User: My target is a bacterial putative acetyltransferase: MLQITFESPNQPEIIALIADLDAYQLTLYPPEAVYALDVPSLLQPHVKFAVARDAENTIVGCAAVVLYPEYGEVKRMYVKPAVRGLGAAKKLMALLEQAAREAACPVMTLETGPSQPEAIALYQRQGFERCGPFGDYRDDPLSVFMQKRLG
My starting nanobody, numbered sequentially along the chain, is: QVQLVESGGGLVQAGGSLTLSCVASGRPISTLTMGWFRQAPGKEREFVAAITRRGRSTNYADSVKGRFTISRDDAKNTVYLQMNSLKPEETAVYYCAANSDRGYVRRADYYVYWGQGTQVTVSS

In silico complex, binder last:
């Protein structure tokens, strides 16, 4: 039913989807916590961008992993409301984990916000645990950090 | 869609000071990690300083710690590099760079947006 593949983020539908995610996050957080990876950043060689398409070939979700030497950071996870409950987020994450394993990244990480308890719960069900800041992040009341070892 | 324009370069005597400015357009710098790199003739581009997108975290090359200060003014969408006690070996083209991610701020290949550079010449 859903097809999950790596695709270029430089598509009109993806640009629109990211804009929808940003608009939603602006209802929760200040701009400096929202506008993370833009399309040129998502096109960098160390970034893998996954797309979920429905049976009509419509883009219904996306996610990226930024592959650093010590970890793969998940960014831009978004699934349109109309297709939630079909396991799109889980399937997107599985593809990103495959890319991280192929790059020999030992850990998947992510940063999300305290105003998104449903996202936190979703990630916990996928095996993520809360952790301290990673990379160049610092402790921040607007940030919840999570990680999952790729065993 | 981020454009970066550096200014403030020029000729200065050893021991002198300069302030470099980088004006960003297209996106608020509060949403970007901003960095300064430099390239002397015949050398690789090297890291100088970075300030992360929430303004709390700064990072400096060891060779400039204590003499250079990176800062930003979000209202003017401008990042600054204050360079004090300049040495002749710091003669280079200085580049402003930006990335929308926060990882590995010292690595030039992780920065997406680059200015055209401004020449700094330190005479002995």
């Amino acid at each position: 039913m859903l097809q999950i593949t790596f695709e270029s983020p430089n598509q009109p539908e993806i640009i629109a989807l990211i804009a929808d995610l940003d608009a939603y996050q602006l209802t929760l957080y200040p701009p400096e916590a929202v506008y993370a990876l833009d399309v040129p950043s998502l096109l960098q060689p160390h970034v893998k961008f996954a797309v979920a398409r429905d049976a009509e070939n419509t883009i219904v979700g996306c996610a990226a992993v930024v592959l650093y030497p010590e970890y793969g950071e998940v960014k831009r996870m978004y699934v349109k409301p109309a297709v939630r409950g079909l396991g799109a987020a889980k399937k997107l994450m599985a593809l990103l984990e495959q890319a991280a394993r192929e790059a020999a990244c030992p850990v998947m990480t992510l940063e999300t916000g305290p105003s998104q308890p449903e996202a936190i719960a979703l990630y916990q069900r996928q095996g993520f645990e809360r952790c301290g800041p990673f990379g160049d992040y610092r402790d921040d009341p607007l940030s919840v950090f999570m990680q999952k070892r790729l065993g | 869609q981020v454009q970066l324009v550096e200014s403030g370069g020029g000729l200065v005597q050893a021991g002198g000071s300069l302030t470099l400015s980088c004006v960003a357009s297209g996106r608020p710098i509060s949403t970007l990690t901003m960095g300064w790199f430099r390239q002397a003739p015949g050398k690789e581009r090297e890291f100088v300083a970075a300030i992360t997108r929430r303004g709390r975290s700064t990072n400096y090359a060891d060779s400039v710690k204590g003499r250079f200060t990176i800062s930003r003014d979000d209202a003017k969408n401008t990042v600054y590099l204050q360079m004090n006690s300049l040495k002749p070996e710091e003669t280079a083209v200085y580049y402003c760079a930006a990335n929308s991610d926060r990882g590995y701020v010292r690595r030039a290949d992780y920065y997406v947006y680059w200015g055209q550079g401004t020449q700094v010449t330190v005479s002995s």
What is the site like?

Reply: It includes a target loop running from Tyr35 to Asp38, an aromatic and acidic patch around target Tyr68, and a second target loop carrying Asp136, Arg138 and Asp140. All structures and binding effects here come from computation, not measurement. Residues are the binder's unless I assign them to the target.

User: Would Ser57Lys/Asn59Trp help or hurt the interaction?

Reply: Help, by prediction, so this becomes the incumbent. In CDR2, Ser57 only grazes target Arg138, and Asn59 has no steady partner. Lys57 lies against that arginine, hydrogen-bonds to target Asp139's backbone and pairs with target Asp140, while Trp59 covers target Asp136 and Arg138. Both longer side chains reach this loop, so either may contribute.

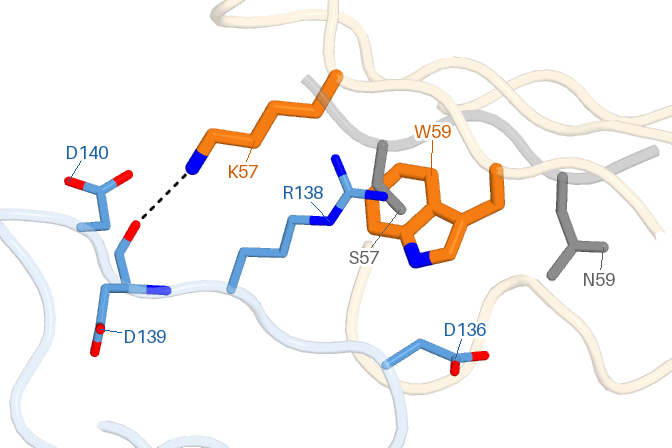
Ser57Lys/Asn59Trp beside target Asp136, Arg138, Asp139 and Asp140, with old side chains gray, new ones orange and target residues blue. Here and below, any dashes link polar atoms that lie close in one sampled model; the description keeps to bonds found in a majority of the models.

User: Tell me whether Tyr104Trp/Arg107Phe affects binding.

Reply: It seems to: predicted binding weakens sharply, and no reliable pose emerges. In the incumbent's CDR3, both positions rest on target Tyr68, and Tyr104 hydrogen-bonds to target Glu70. Bulkier, less polar rings may fit poorly here, though that is only an inference.

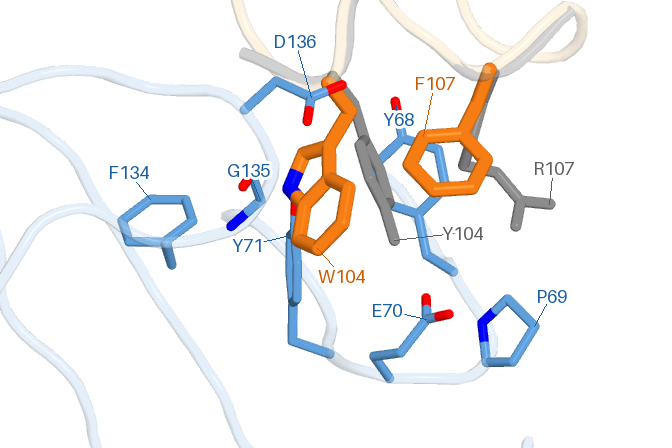
Tyr104Trp/Arg107Phe overlaid on the incumbent's pose, near target Tyr68, Glu70, Tyr71 and Asp136.

User: Does Ser100Gly/Val105Leu compromise binding?

Reply: Yes, severely, in the model. In CDR3, glycine lacks the hydroxyl that Ser100 offers target Ala36's backbone. Leu105 still touches target Asp136 but loses Val105's backbone hydrogen bond to it. Either missing bond could matter.

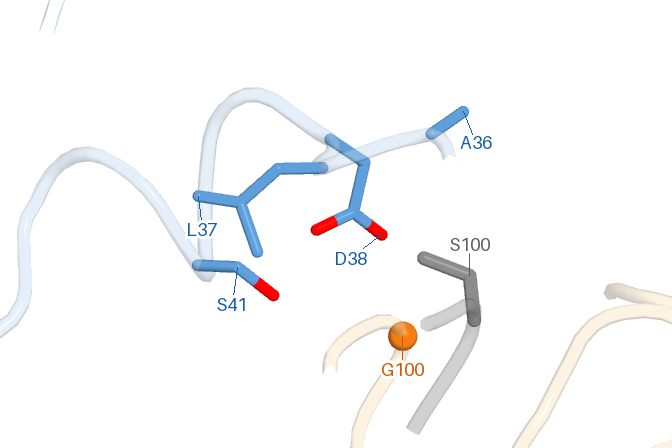
Ser100Gly beside target Ala36, Leu37, Asp38 and Ser41.

User: True or false: relative to the incumbent, Gly103Ser/Tyr113Leu would favor binding.

Reply: False; it is predicted to disfavor binding strongly. Ser103 keeps glycine's backbone bond to target Asp136 and adds a hydrogen bond to target Glu73. At the end of CDR3, however, leucine cannot replace Tyr113's hydrogen bond to target Asp38. That loss may be responsible, or serine may strain the loop.

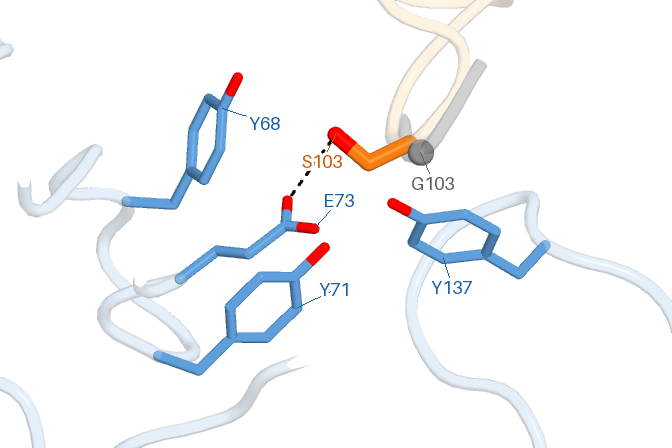
Gly103Ser among target Tyr68, Tyr71, Glu73 and Tyr137.

User: Label Arg53Gly/Tyr104Arg as gain, loss or neutral.

Reply: A predicted gain, and the new incumbent. Arg104 retains packing on target Tyr68 and Tyr71, hydrogen-bonds to the latter, and turns tyrosine's hydrogen bond with target Glu70 into a salt bridge. A long cation plausibly suits this aromatic, acidic patch. In CDR2, Arg53's side-chain contacts with target Val34 and Tyr35 give way to backbone bonds from Gly53 and Arg54 to that tyrosine. The credit cannot be divided.

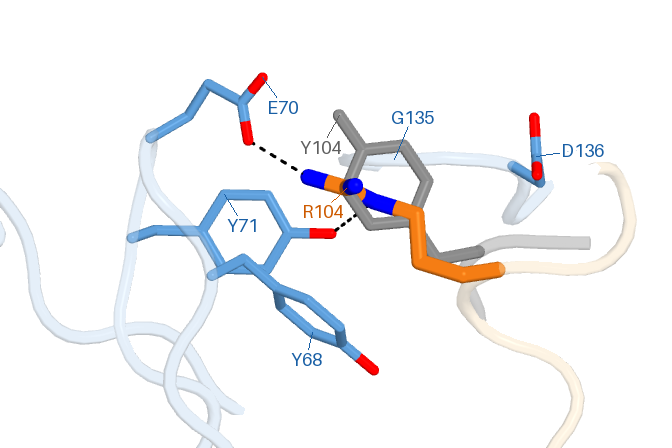
Tyr104Arg with target Tyr68, Glu70, Tyr71, Gly135 and Asp136.

User: Is Thr52Tyr/Tyr110Gln an improvement over the incumbent?

Reply: No, the prediction is a step backward. Tyr52 adds bulk to CDR2 but, like threonine, only brushes the target. In CDR3, Gln110 gains a hydrogen bond to target Tyr68 but gives up Tyr110's packing on target His46. Arg54 also loses its bond to target Ser143, and neither swap can be singled out.

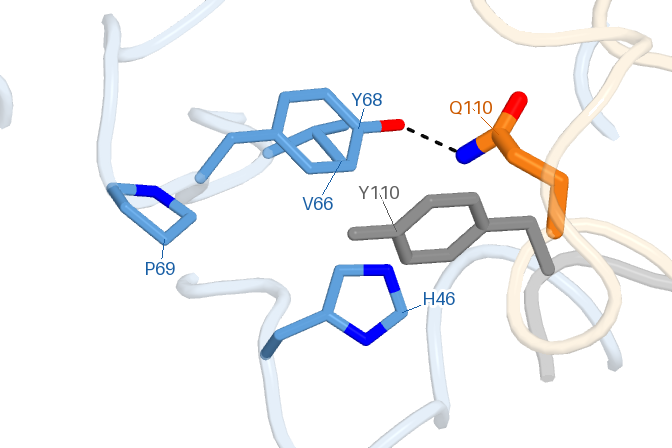
Tyr110Gln near target His46, Val66, Tyr68 and Pro69.

User: Would Trp59Gln/Tyr113Lys help or hurt?

Reply: Hurt badly, according to the model, which finds no convincing pose. Trp59's cover over target Asp136 and Arg138 goes, along with Tyr113's ring on target Pro40 and hydroxyl bond to target Asp38. Flexible polar chains may be poor substitutes for these rings.

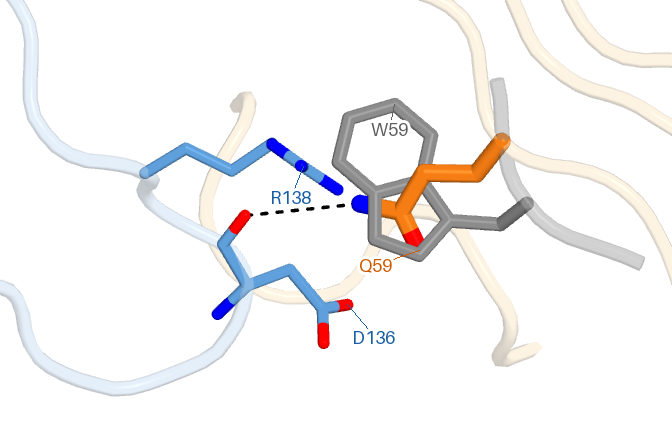
Trp59Gln beside target Asp136 and Arg138.

User: Does Thr33Asn affect binding?

Reply: It seems to: computed binding weakens. Thr33, in CDR1, only skims target Tyr35, and asparagine has no steady contact. The backbone bonds from Gly53 and Arg54 to that tyrosine vanish too, suggesting that threonine helps position CDR2.

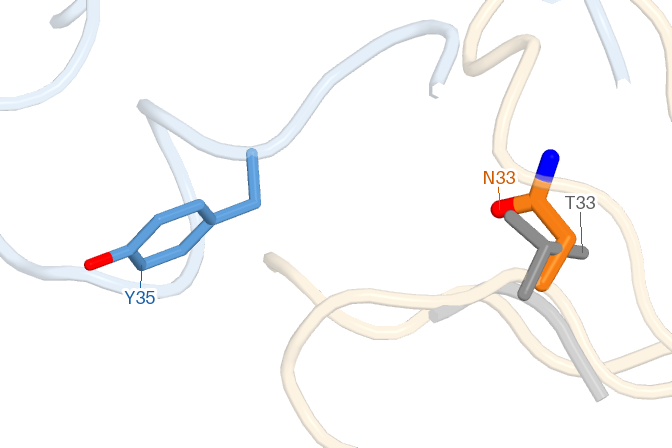
Thr33Asn near target Tyr35.

User: Tell me if Leu32Pro compromises binding.

Reply: Yes, it is expected to. Leu32 has little contact with target Tyr35, and proline has no lasting contact at all. Yet Arg27 loses its salt bridge to target Asp38 and its bond to target Ala36's backbone. Proline's constrained backbone may reshape CDR1.

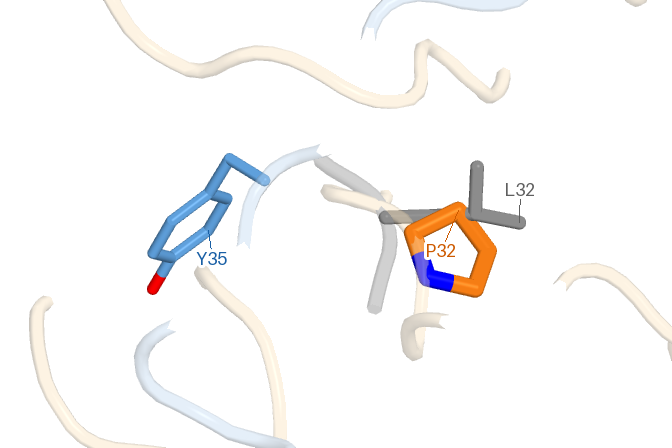
Leu32Pro near target Tyr35.

User: True or false: Ser100Asn/Gly103Pro would favor binding.

Reply: False; predicted binding falls steeply, with no dependable pose. The incumbent's Ser100 hydrogen-bonds to target Asp38 and Ser41, where asparagine may be too large. Proline lacks a backbone NH and restricts the loop, which could break Gly103's bond to target Asp136.

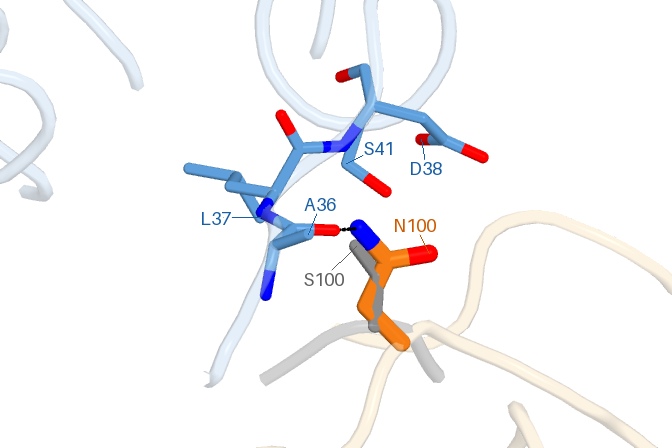
Ser100Asn beside target Ala36, Leu37, Asp38 and Ser41.

User: Is Thr31Lys/Asp101Ala a gain, a loss or neutral?

Reply: A modelled loss. Thr31 hardly meets the target, whereas Lys31 reaches from CDR1 to the backbone of target Pro31 and Val34. In CDR3, Ala101 escapes aspartate's repulsion from target Glu73 but forfeits its salt bridge to target Lys75 and its packing on target Leu37. Those contacts may be worth more than the relief.

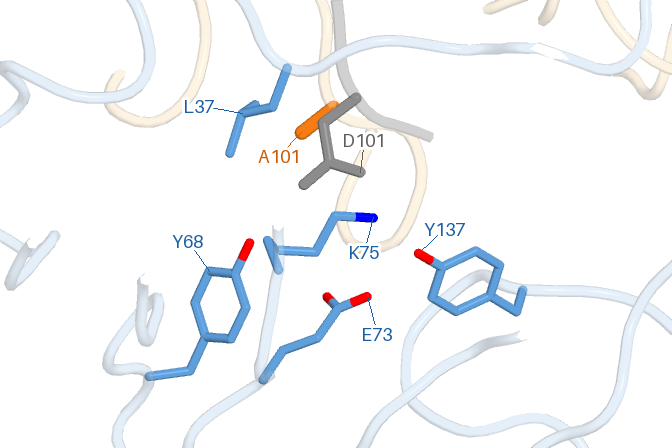
Asp101Ala among target Leu37, Tyr68, Glu73, Lys75 and Tyr137.

User: Does Arg102His improve on the incumbent?

Reply: No, it is a large predicted step backward. Histidine preserves this CDR3 position's packing on target Tyr35 and Tyr137 but loses the salt bridge to target Glu111 and the hydrogen bond to target Ser143. As a lone swap, it suggests that arginine's reach and charge matter.

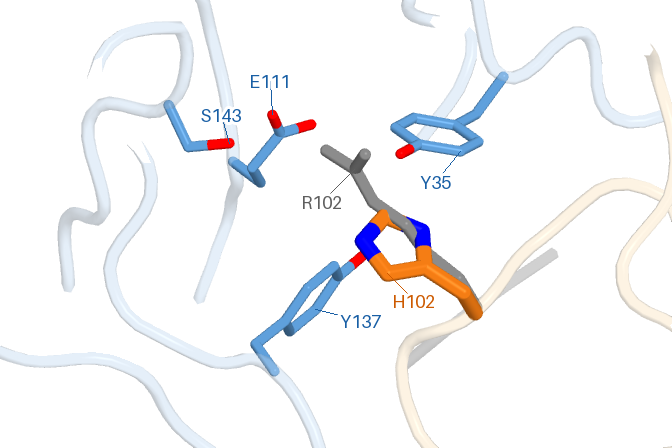
Arg102His with target Tyr35, Glu111, Tyr137 and Ser143.

User: Would Tyr110Asn help or hurt?

Reply: Help, in the prediction, making it the incumbent. Tyrosine packs on target His46 and Tyr68, whereas asparagine hydrogen-bonds to both, and Arg107 settles against that target tyrosine. The short amide seems well spaced for these partners; the earlier, longer glutamine bonds to only one.

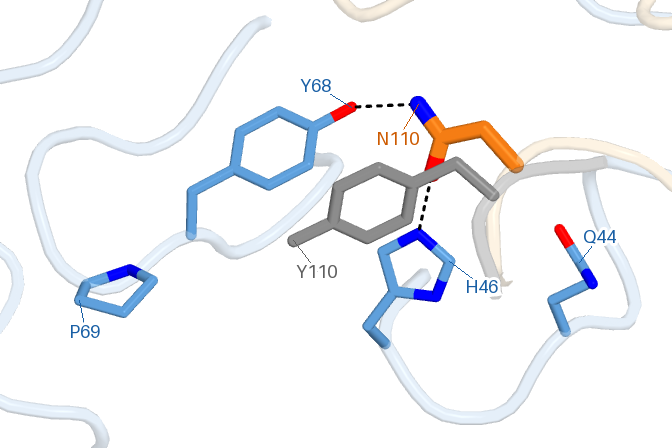
Tyr110Asn among target Gln44, His46, Tyr68 and Pro69.

User: Tell me whether Lys57Tyr/Asp109Asn affects binding.

Reply: It seems to: modelled binding improves, and both swaps carry forward. The incumbent's Lys57 only packs on target Arg138. Tyrosine keeps that contact and hydrogen-bonds to target Asp140 and the backbone of target Asp139. In CDR3, Asn109 loses aspartate's backbone bond to target Gln44. The contacts point to Tyr57, though shedding a negative charge near an acidic site could also help.

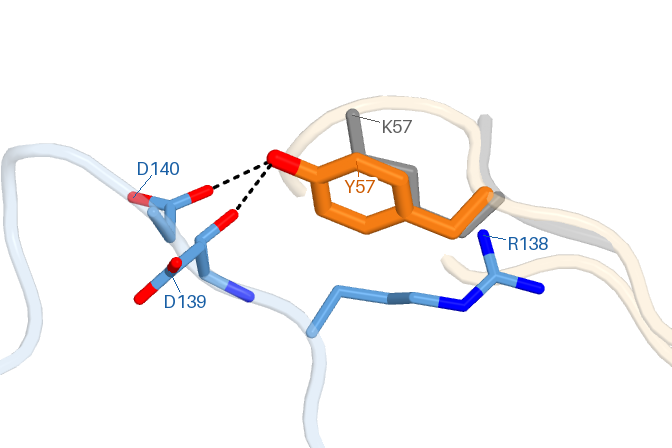
Lys57Tyr beside target Arg138, Asp139 and Asp140.

User: Does Trp59Asn/Gly103Lys compromise binding?

Reply: Yes, heavily, by prediction, leaving no trustworthy pose. Asparagine removes the ring lying on target Asp136 and Arg138, and lysine may crowd the spot where Gly103 bonds to the target backbone. The starting design docks with Asn59, which casts suspicion on lysine without isolating it.

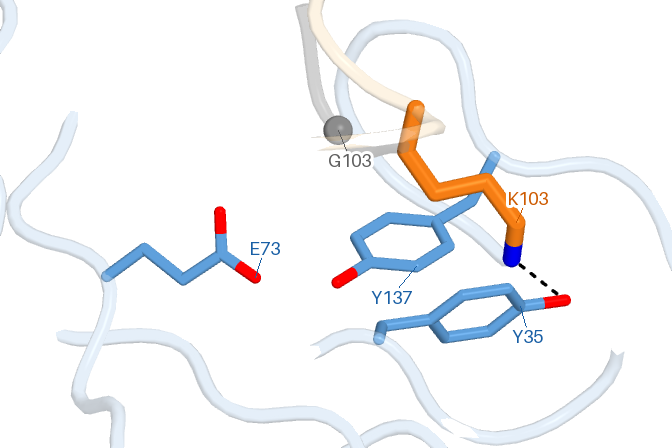
Gly103Lys near target Tyr35, Glu73 and Tyr137.

User: Which design comes out best?

Reply: The one carrying Arg53Gly/Ser57Tyr/Asn59Trp/Tyr104Arg/Asp109Asn/Tyr110Asn. It is predicted to bind far better than the start, with a confidently modelled interface.

Its sequence is: QVQLVESGGGLVQAGGSLTLSCVASGRPISTLTMGWFRQAPGKEREFVAAITGRGRYTWYADSVKGRFTISRDDAKNTVYLQMNSLKPEETAVYYCAANSDRGRVRRANNYVYWGQGTQVTVSS

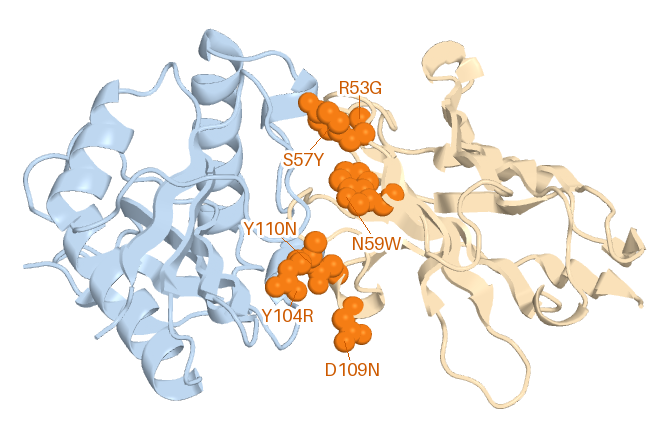
The whole final complex, with the target pale blue, the binder pale orange and side chains that differ from the start as orange spheres.

User: So what does this target want from a binder?

Reply: The predictions favor a CDR3 with well-placed charges: Arg102 for target Glu111, Arg104 for target Glu70 and its neighboring tyrosines, and Asp101 for target Lys75. They favor hydrogen bonds from Ser100 and Tyr113 to target Asp38, a short amide at 110 between target His46 and Tyr68, and backbone bonds from Gly103 and Val105 to target Asp136. In CDR2, they favor aromatics at 57 and 59 against target Arg138, with glycine at 53 and Arg54 pairing with target Asp140.

They argue against shortening Arg102 to histidine, or disturbing Leu32 and Thr33, which seem to support other contacts. Every variant replacing Trp59, Ser100, Gly103 or Tyr113 also fares far worse, though each carries a second swap, so those preferences are less certain.